# Side-chain replacements in a minibinder against a YdhG-like protein

A tryptophan on a strand, in a site rich in tyrosines, is the landmark of this target, a YdhG-like domain-containing protein. The binder is a helical miniprotein of 87 residues. All structures and binding effects here are computed, and none is measured.

Target sequence: MAENKTTPTSASPGDFLDTVEDPQKRADAYAVMNLMAEVTGEPPCMWGDSIVGFGTYRYRYASGREGEWMVTGFSPRKQNLTLYVMSGLKREEELLQQLGPHKHGKSCLYLKRLADVDREVLRELIARSVAAVRRNEIRY

Starting binder: DEEVERLLAEFQEALAPLSEAEQRRLLRLAERSREAAFEYVEEAAERLSERGDDASASALIFFGIAVFLGREEVHRAAVRELRRRLQ

Here is the predicted structure of the unmutated complex.
């Protein structure tokens, strides 16, 4: 197995999601995993112990060194389901207004229940982010 | 372990554009709350993007996620490393 520098581990995303005790949160996590796999065309991979990531994006520090990171991903966390929208959310005000109840930062969406949000709006947010990351158009 | 050490080294490099004062504030926040630390990382990344340094902003967000929103072990190690470097 080839091992890139900061690549994901070989641990199973399914095994990780199965550790989520709350059945509703576990079902939501699987729904997000399937959505991100579909949007990216990439298999899910573990990035550390708690991040399910999709795809690989190579970036460059100001120093000129290069690194790797996921194109998108998520974590089922104790307080929420955290979705990593790696393009940044700065330009997505319209879609965020349509999404339904949520909290967000500049790069993350924090959802309590997937049922609380518009699935098509969520899909569009993720798809736009994935496309932007792949075009190297990340803004915070 | 080796993965943690690599993440910390990359996180250190991602922090380089931040002033010592900014790094000390990050440390104080991280000692109290991983979430507060990440919010500060996002604010710092926004400032970097506003200055046109999207590469530094991206790196800061990536490693902020890995360090503060990922494994607890990595978060604790990052706090120890920042404390050691900044005293």
């Amino acid at each position: 197995m080839a091992e890139n520098k900061t690549t994901p581990t070989s641990a199973s995303p399914g095994d990780f999601l199965d550790t989520v005790e709350d059945p509703q949160k576990r079902a939501d996590a699987y729904a997000v995993m399937n959505l991100m796999a579909e949007v990216t065309g990439e298999p899910p991979c573990m990035w550390g112990d708690s991040i399910v990531g999709f795809g690989t994006y190579r970036y460059r520090y100001a120093s000129g060194r290069e690194g790797e990171w996921m194109v998108t991903g998520f974590s089922p966390r104790k307080q929420n389901l955290t979705l990593y929208v790696m393009s940044g959310l700065k330009r997505e005000e319209e879609l965020l207004q349509q999404l339904g109840p949520h909290k967000h930062g500049k790069s993350c969406l924090y959802l309590k229940r997937l049922a609380d949000v518009d699935r098509e709006v969520l899909r569009e947010l993720i798809a736009r982010s994935v496309a932007a990351v792949r075009r190297n158009e990340i803004r915070y | 372990d080796e993965e943690v050490e690599r993440l910390l080294a990359e996180f250190q490099e991602a922090l380089a554009p931040l002033s010592e004062a900014e790094q000390r504030r990050l440390l104080r926040l991280a000692e109290r709350s991983r979430e507060a630390a990440f919010e500060y990382v996002e604010e710092a990344a926004e400032r970097l993007s506003e200055r046109g340094d999207d590469a530094s902003a991206s790196a800061l967000i990536f490693f902020g996620i890995a360090v503060f929103l990922g494994r607890e072990e990595v978060h604790r190690a990052a706090v120890r490393e920042l404390r050691r470097r900044l005293q």

That tryptophan is target W69. Binder helix 4 covers it along with target Y57, Y59, Y61, Y84 and M86, while helix 3 meets target K106, S107 and Y140. Each mutant is made from the running best, initially the starting binder, and compared with it. Replacements are always in the binder and come in pairs, so each outcome belongs to the pair.

## E46H and R71M

E46 on helix 3 forms a salt bridge with target K106 and touches Y140, while loop residue R71 pairs with target D49. Checked in silico, this mutant looks like a downgrade and is dropped. Both new residues keep their neighbours, and H46 hydrogen-bonds to the target Y140 backbone, but that probably cannot repay the lost salt bridges.

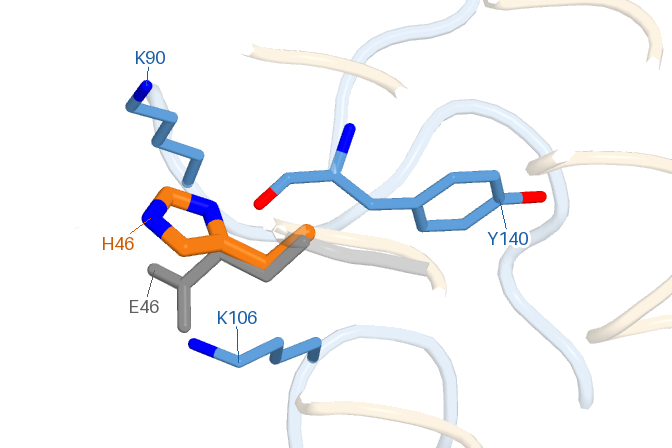
E46H beside target K90, K106 and Y140, with the old side chain gray, the new one orange and target residues blue. These views use one predicted model apiece and draw its polar contacts as dashes; the text follows the consensus of the predictions, so the two can differ.

## E42L and L69I

E42 on helix 3 hydrogen-bonds to the backbone of target K106 and S107 and to the S107 side chain. Loop residue L69 rests on target R77 and bonds to it through its own backbone. The predicted verdict is a large loss. No reliable complex emerges, plausibly because a leucine side chain cannot accept hydrogen bonds from the target loop.

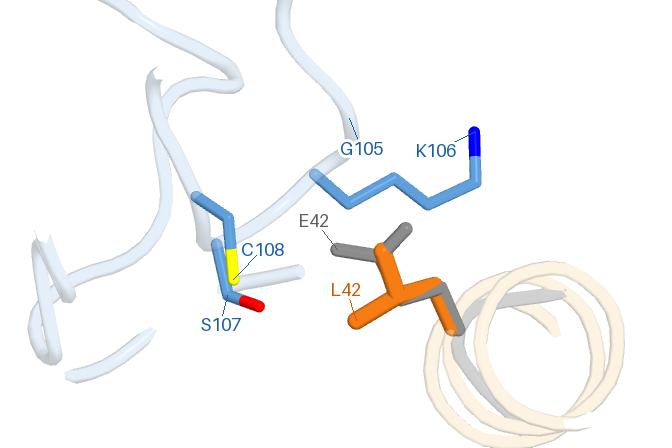
E42L overlaid on the earlier pose, with target G105, K106, S107 and C108.

## A57F and R71A

A57 on helix 4 grazes target Y140, and R71 has its salt bridge to target D49. In this binder, the pair sharply reduces predicted binding. The mutant cannot be placed with confidence, so crowding by phenylalanine and the missing charge are only guesses at the cause.

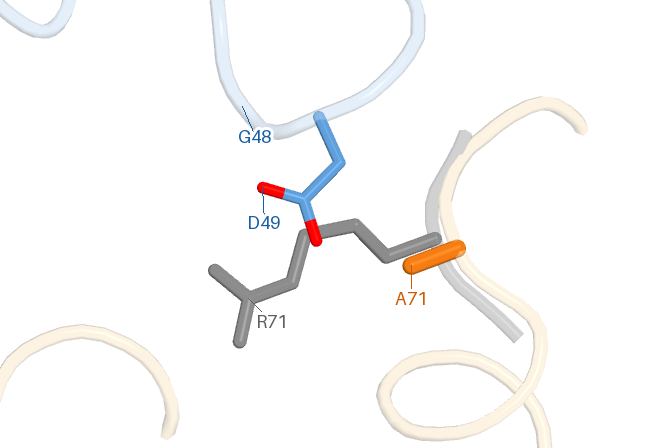
R71A overlaid on the earlier pose, with target G48 and D49.

## E10T and F62M

E10 on helix 1 hydrogen-bonds to target Y61, and F62 on helix 4 nestles among target Y57, Y59, W69 and M86. The model says these replacements greatly weaken the interface. T10 touches Y61 without the bond, M62 keeps only W69 and M86, and binder F63 comes off target Y59 and Y61. Losing hold of the tyrosines likely contributes.

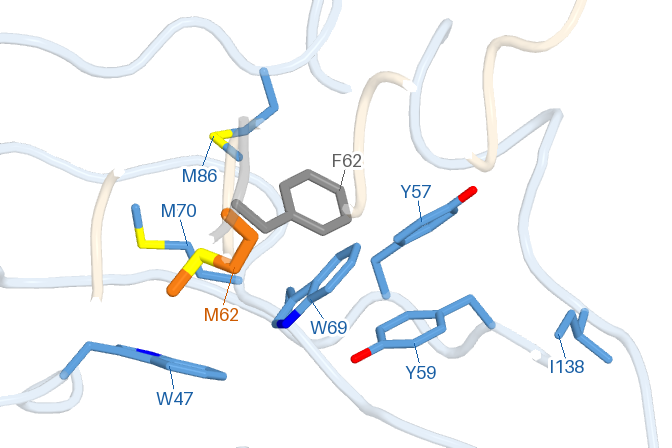
F62M among target Y57, Y59, W69 and M86.

## A14F and F62W

A14 on helix 1 only brushes target Y61, whereas F62 sits within the aromatic cluster. When both are enlarged, the modelled complex is about as tight as before, and the running best stays. W62 retains only target W69, and binder F63 again leaves the tyrosines. F14 now leans on target Y61, which may offset those losses.

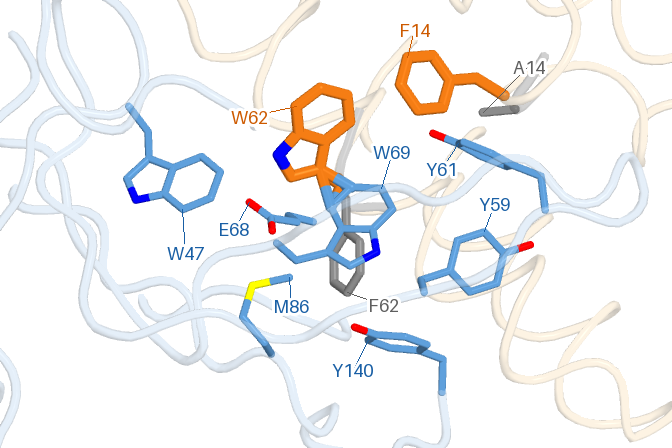
F62W and A14F with target Y59, Y61, W69 and M86.

## A45D and I61L

A45 on helix 3 just reaches target Y140, and I61 on helix 4 lies against target S107 and Y140. Checked computationally, this looks like a major downgrade. There is no trustworthy pose to read, though a carboxylate in a tight space or a differently branched side chain could disturb the fit around Y140.

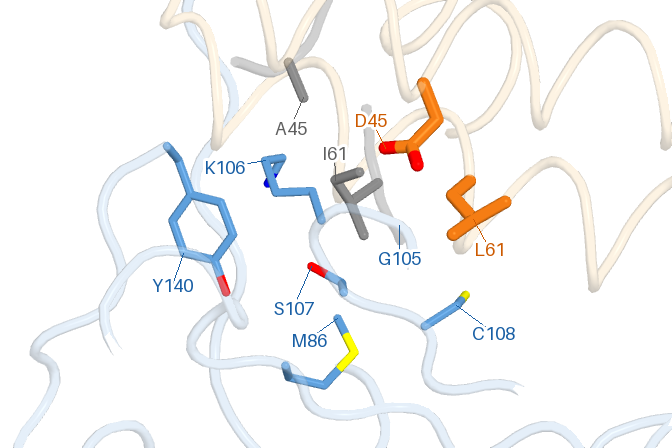
I61L and A45D near target K106, S107 and Y140.

## E10K and S56M

E10 bonds to target Y61, and S56 on helix 4 skims target A62. The computed verdict is roughly neutral, and neither replacement is kept. K10 sits near the like charge of target R65, but M56 reaches Y61, and binder S58 and A59 settle against target W69. The extra packing may balance the poorer electrostatics.

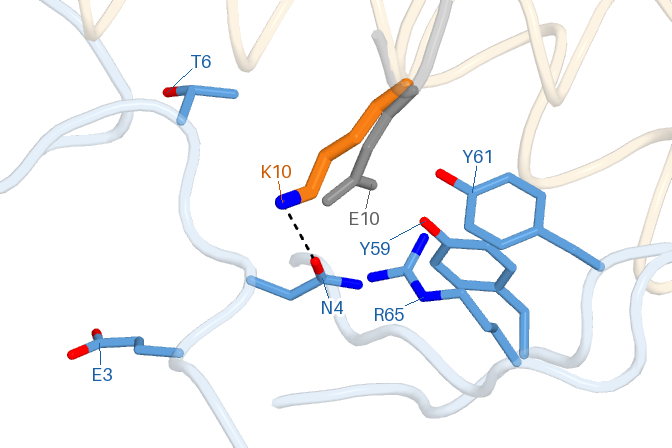
E10K near target T6, Y61 and R65.

## E10K and E50K

The same reversal of E10, the partner of target Y61, now comes with one at E50, a helix 3 residue in marginal contact with target K90. In this binder, the pair is predicted to reduce binding. K10 hardly engages the target, and K50 faces the positive K90. Repulsion with no new packing to compensate is a reasonable explanation.

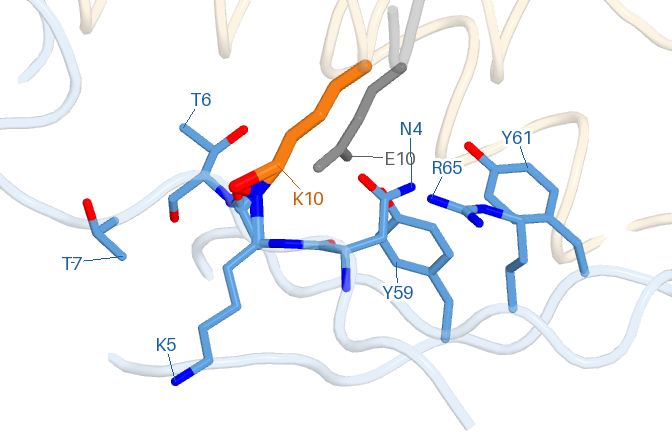
E10K with target N4, T6, Y61 and R65.

## E43Y and A55M

E43 on helix 3 and A55 on helix 4 lightly touch target K106 and R60, respectively. The model says this mutant weakens the interface. Y43 finds no lasting partner, while M55 lies on R60 and makes a backbone hydrogen bond to target Y59. Binder R71 loses its salt bridge to target D49, but the contacts do not clearly explain the result.

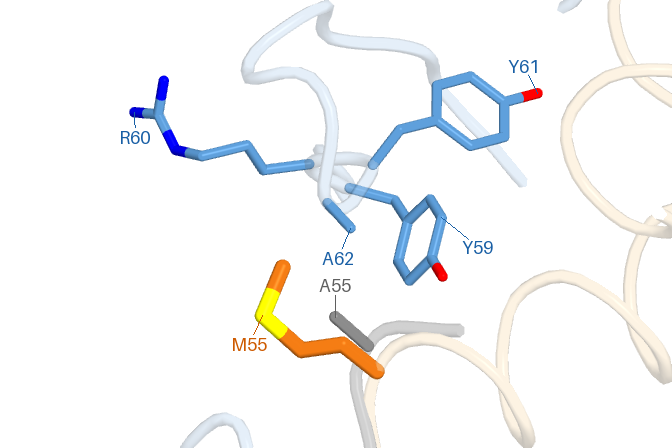
A55M beside target Y59, R60, Y61 and A62.

## L7P and A66W

L7, in a loop near the binder's N-terminus, has no stable target contact. A66 on helix 4 scarcely reaches target I51 and W69. When these replacements go in, the predicted complex is tighter, and the mutant becomes the running best.

W66 spreads across target T6, W47, G48 and W69, while P7 stays out of the interface. The broad indole ring probably covers surface that alanine leaves open, although proline may also help by restricting the binder's backbone.

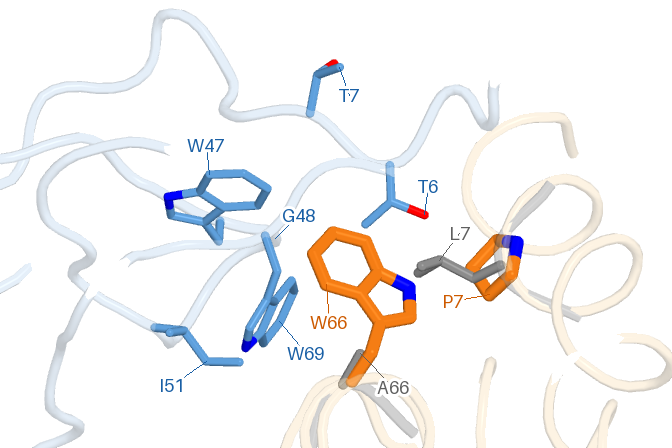
A66W and L7P with target T6, W47, G48 and W69.

## E46R and F62Y

E46 still pairs with target K106, and F62 still contacts target Y57, Y59, W69 and M86. Checked in silico against the new running best, this looks like a steep downgrade. R46 gives up the salt bridge, though binder E43 forms one with K106 instead. Y62 loses Y57 and Y59, suggesting that the added hydroxyl does not fit where the ring sat.

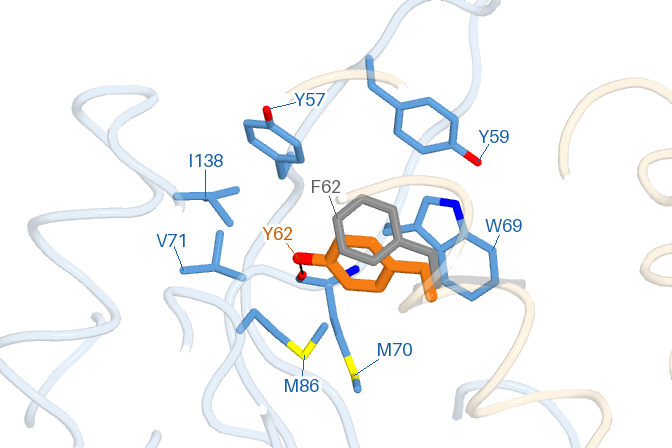
F62Y among target Y57, Y59, W69 and M86.

## E10Q and E42Q

In the running best, E10 hydrogen-bonds to the side chain and backbone of target T6, and E42 grips the target loop at K106 and S107. The predicted verdict is a heavy loss. Q10 trades its bonds for contact with target N4 and K5. Q42 keeps the backbone bonds but loses the S107 side chain. Glutamine is close to glutamate in size, so the carboxylate itself seems to matter at one or both positions.

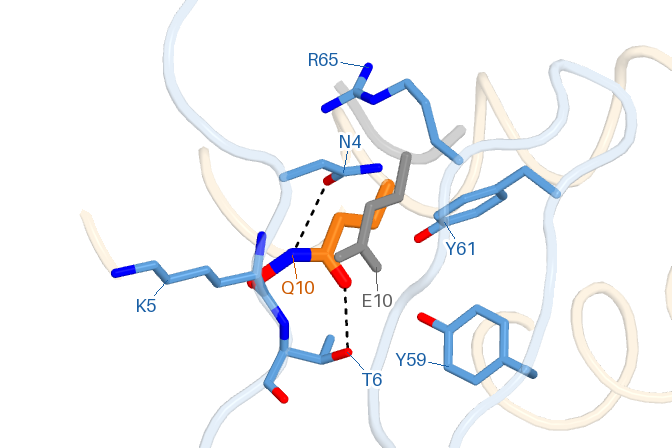
E10Q near target N4, K5, T6 and Y61.

## F38I and E46D

On helix 3, F38 covers target C108, and E46 spans target K106 and Y140. In this binder, shortening both strongly reduces expected binding. I38 loses touch with the target, D46 meets K106 without a salt bridge, and both it and binder S49 let go of Y140. Reach appears to count, since keeping the negative charge does not preserve the pairing.

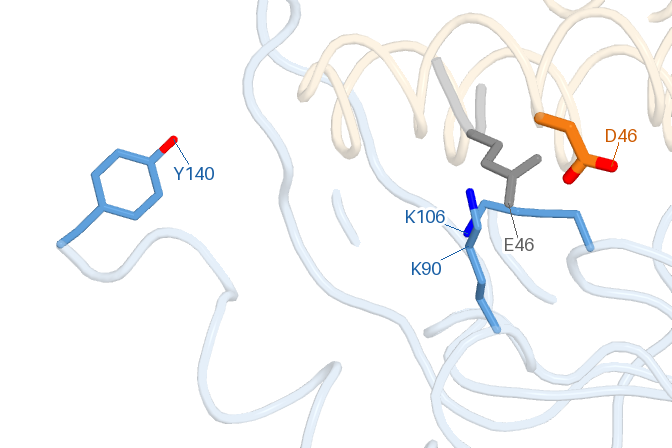
E46D beside target K90, K106 and Y140.

## E10M and A45L

E10 bonds to target T6, and A45 sits at the edge of target Y140. The model says these hydrophobic replacements severely weaken the interface. M10 makes only glancing contacts, and L45 presses on Y140. The binder shifts, taking its I61 off Y140 and its F62 off target Y57 and M86. Leucine may act as a wedge just as the polar anchor on helix 1 disappears.

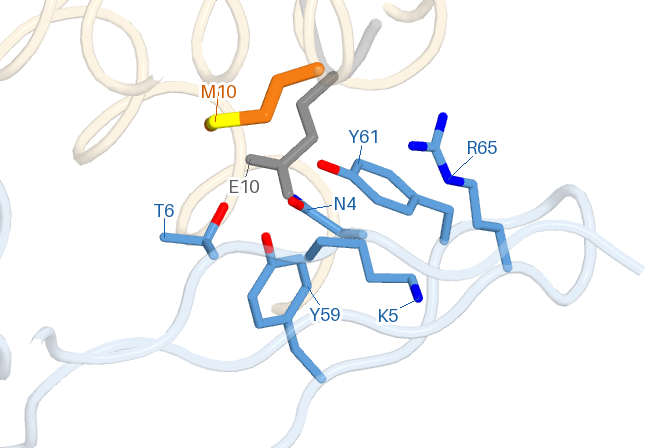
E10M near target N4, T6 and Y61.

## F62N and L69Q

F62 fills the space among target Y57, Y59, W69 and M86, and binder L69 lies against target R77. When both become amides, the computed complex is tighter, and this mutant takes over as the running best.

N62 hydrogen-bonds to target Y57 and W69 while staying against Y59, and binder S58 also bonds to Y57. Binder Q69 keeps the backbone bond to R77 and adds a bond and packing with target Y84. Tyrosine hydroxyls and the tryptophan NH make an aromatic surface partly polar, which is probably why amides suit it.

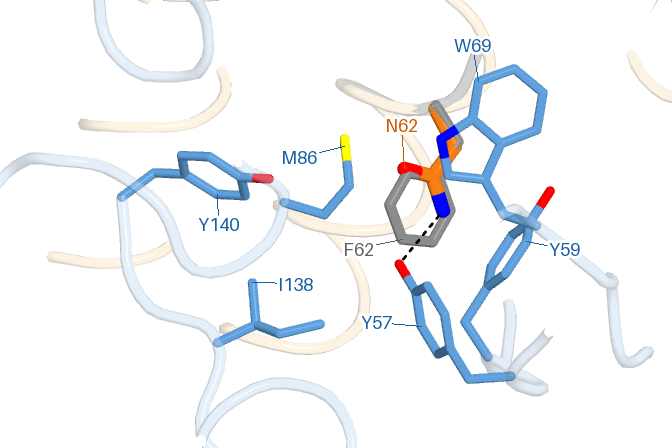
F62N among target Y57, Y59, W69 and M86.

## R6G and F63Q

In the running best, loop residue R6 lies along target N4, K5 and T6 and hydrogen-bonds to them, while F63 on helix 4 has no persistent target contact. Checked computationally, the pair looks like an upgrade and is carried forward.

G6 gives up nearly all of the arginine's contacts, but Q63 hydrogen-bonds to target T6 and Y61. Binder E10 gains a bond to the T6 backbone, and both it and binder A14 close in on Y61. An idle ring has become a polar link, which plausibly outweighs the loss, and removing the arginine may also make room.

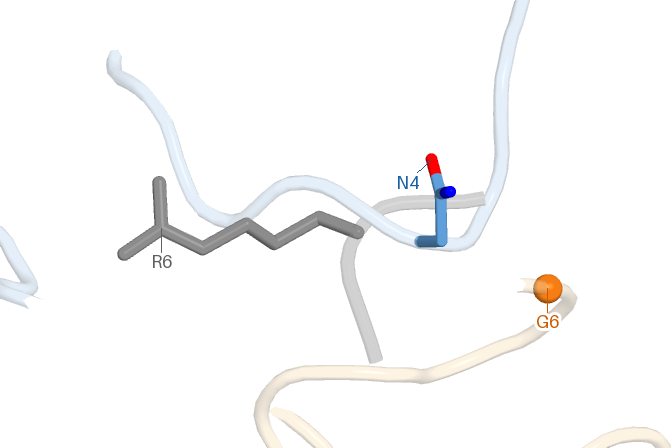
R6G beside target N4, with the old binder overlaid on the new pose.

## I65F and E73R

I65 on helix 4 sits among target W69, Y84 and M86, while E73 on helix 5 has no regular target partner. The predicted verdict is a large loss, so the running best stands. The mutant yields no dependable pose. Phenylalanine may be too bulky for the isoleucine's niche, though the charge reversal cannot be excluded as a cause.

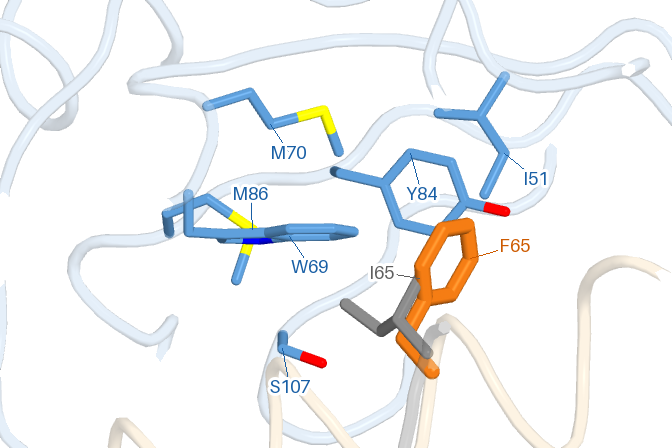
I65F overlaid on the earlier pose, with target W69, Y84 and M86.

## What this target wants from a binder

The overall best carries R6G, L7P, F62N, F63Q, A66W and L69Q. It is predicted to bind far better than the starting binder, with a confidently modelled interface.

Final binder: DEEVEGPLAEFQEALAPLSEAEQRRLLRLAERSREAAFEYVEEAAERLSERGDDASASALINQGIWVFQGREEVHRAAVRELRRRLQ

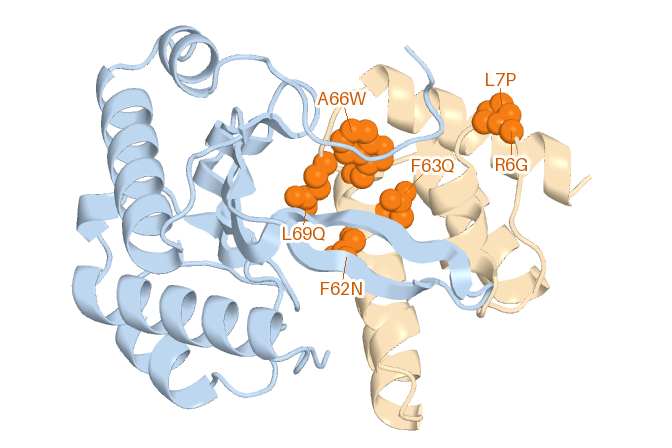
The final complex, with the target pale blue, the binder pale orange and side chains that differ from the start as orange spheres.

Along helix 4 and the following loop, the predictions favor a mix of packing and hydrogen bonding. Isoleucines at binder positions 61 and 65 rest on target Y140 and the W69, Y84 and M86 patch, respectively, and a large aromatic at 66 extends to target W47. Amides at binder positions 62, 63 and 69 meet the polar groups of target Y57, W69, Y61, Y84 and Y110.

On the other helices, the predictions favor glutamates: binder E10 for target T6 and Y61, E42 for the target loop at S107, and E46 for target K106. The final binder also keeps E13 against target R65 and F38 against target C108.

Because every replacement has a partner, the warnings are inferences. The predictions argue against enlarging binder A45, A57 or I65, removing the charge of binder R71, and putting positive residues beside target K90 or K106. At binder position 62, they favor a small amide that holds target Y57 and Y59 over methionine, tyrosine or tryptophan, all of which lose those contacts.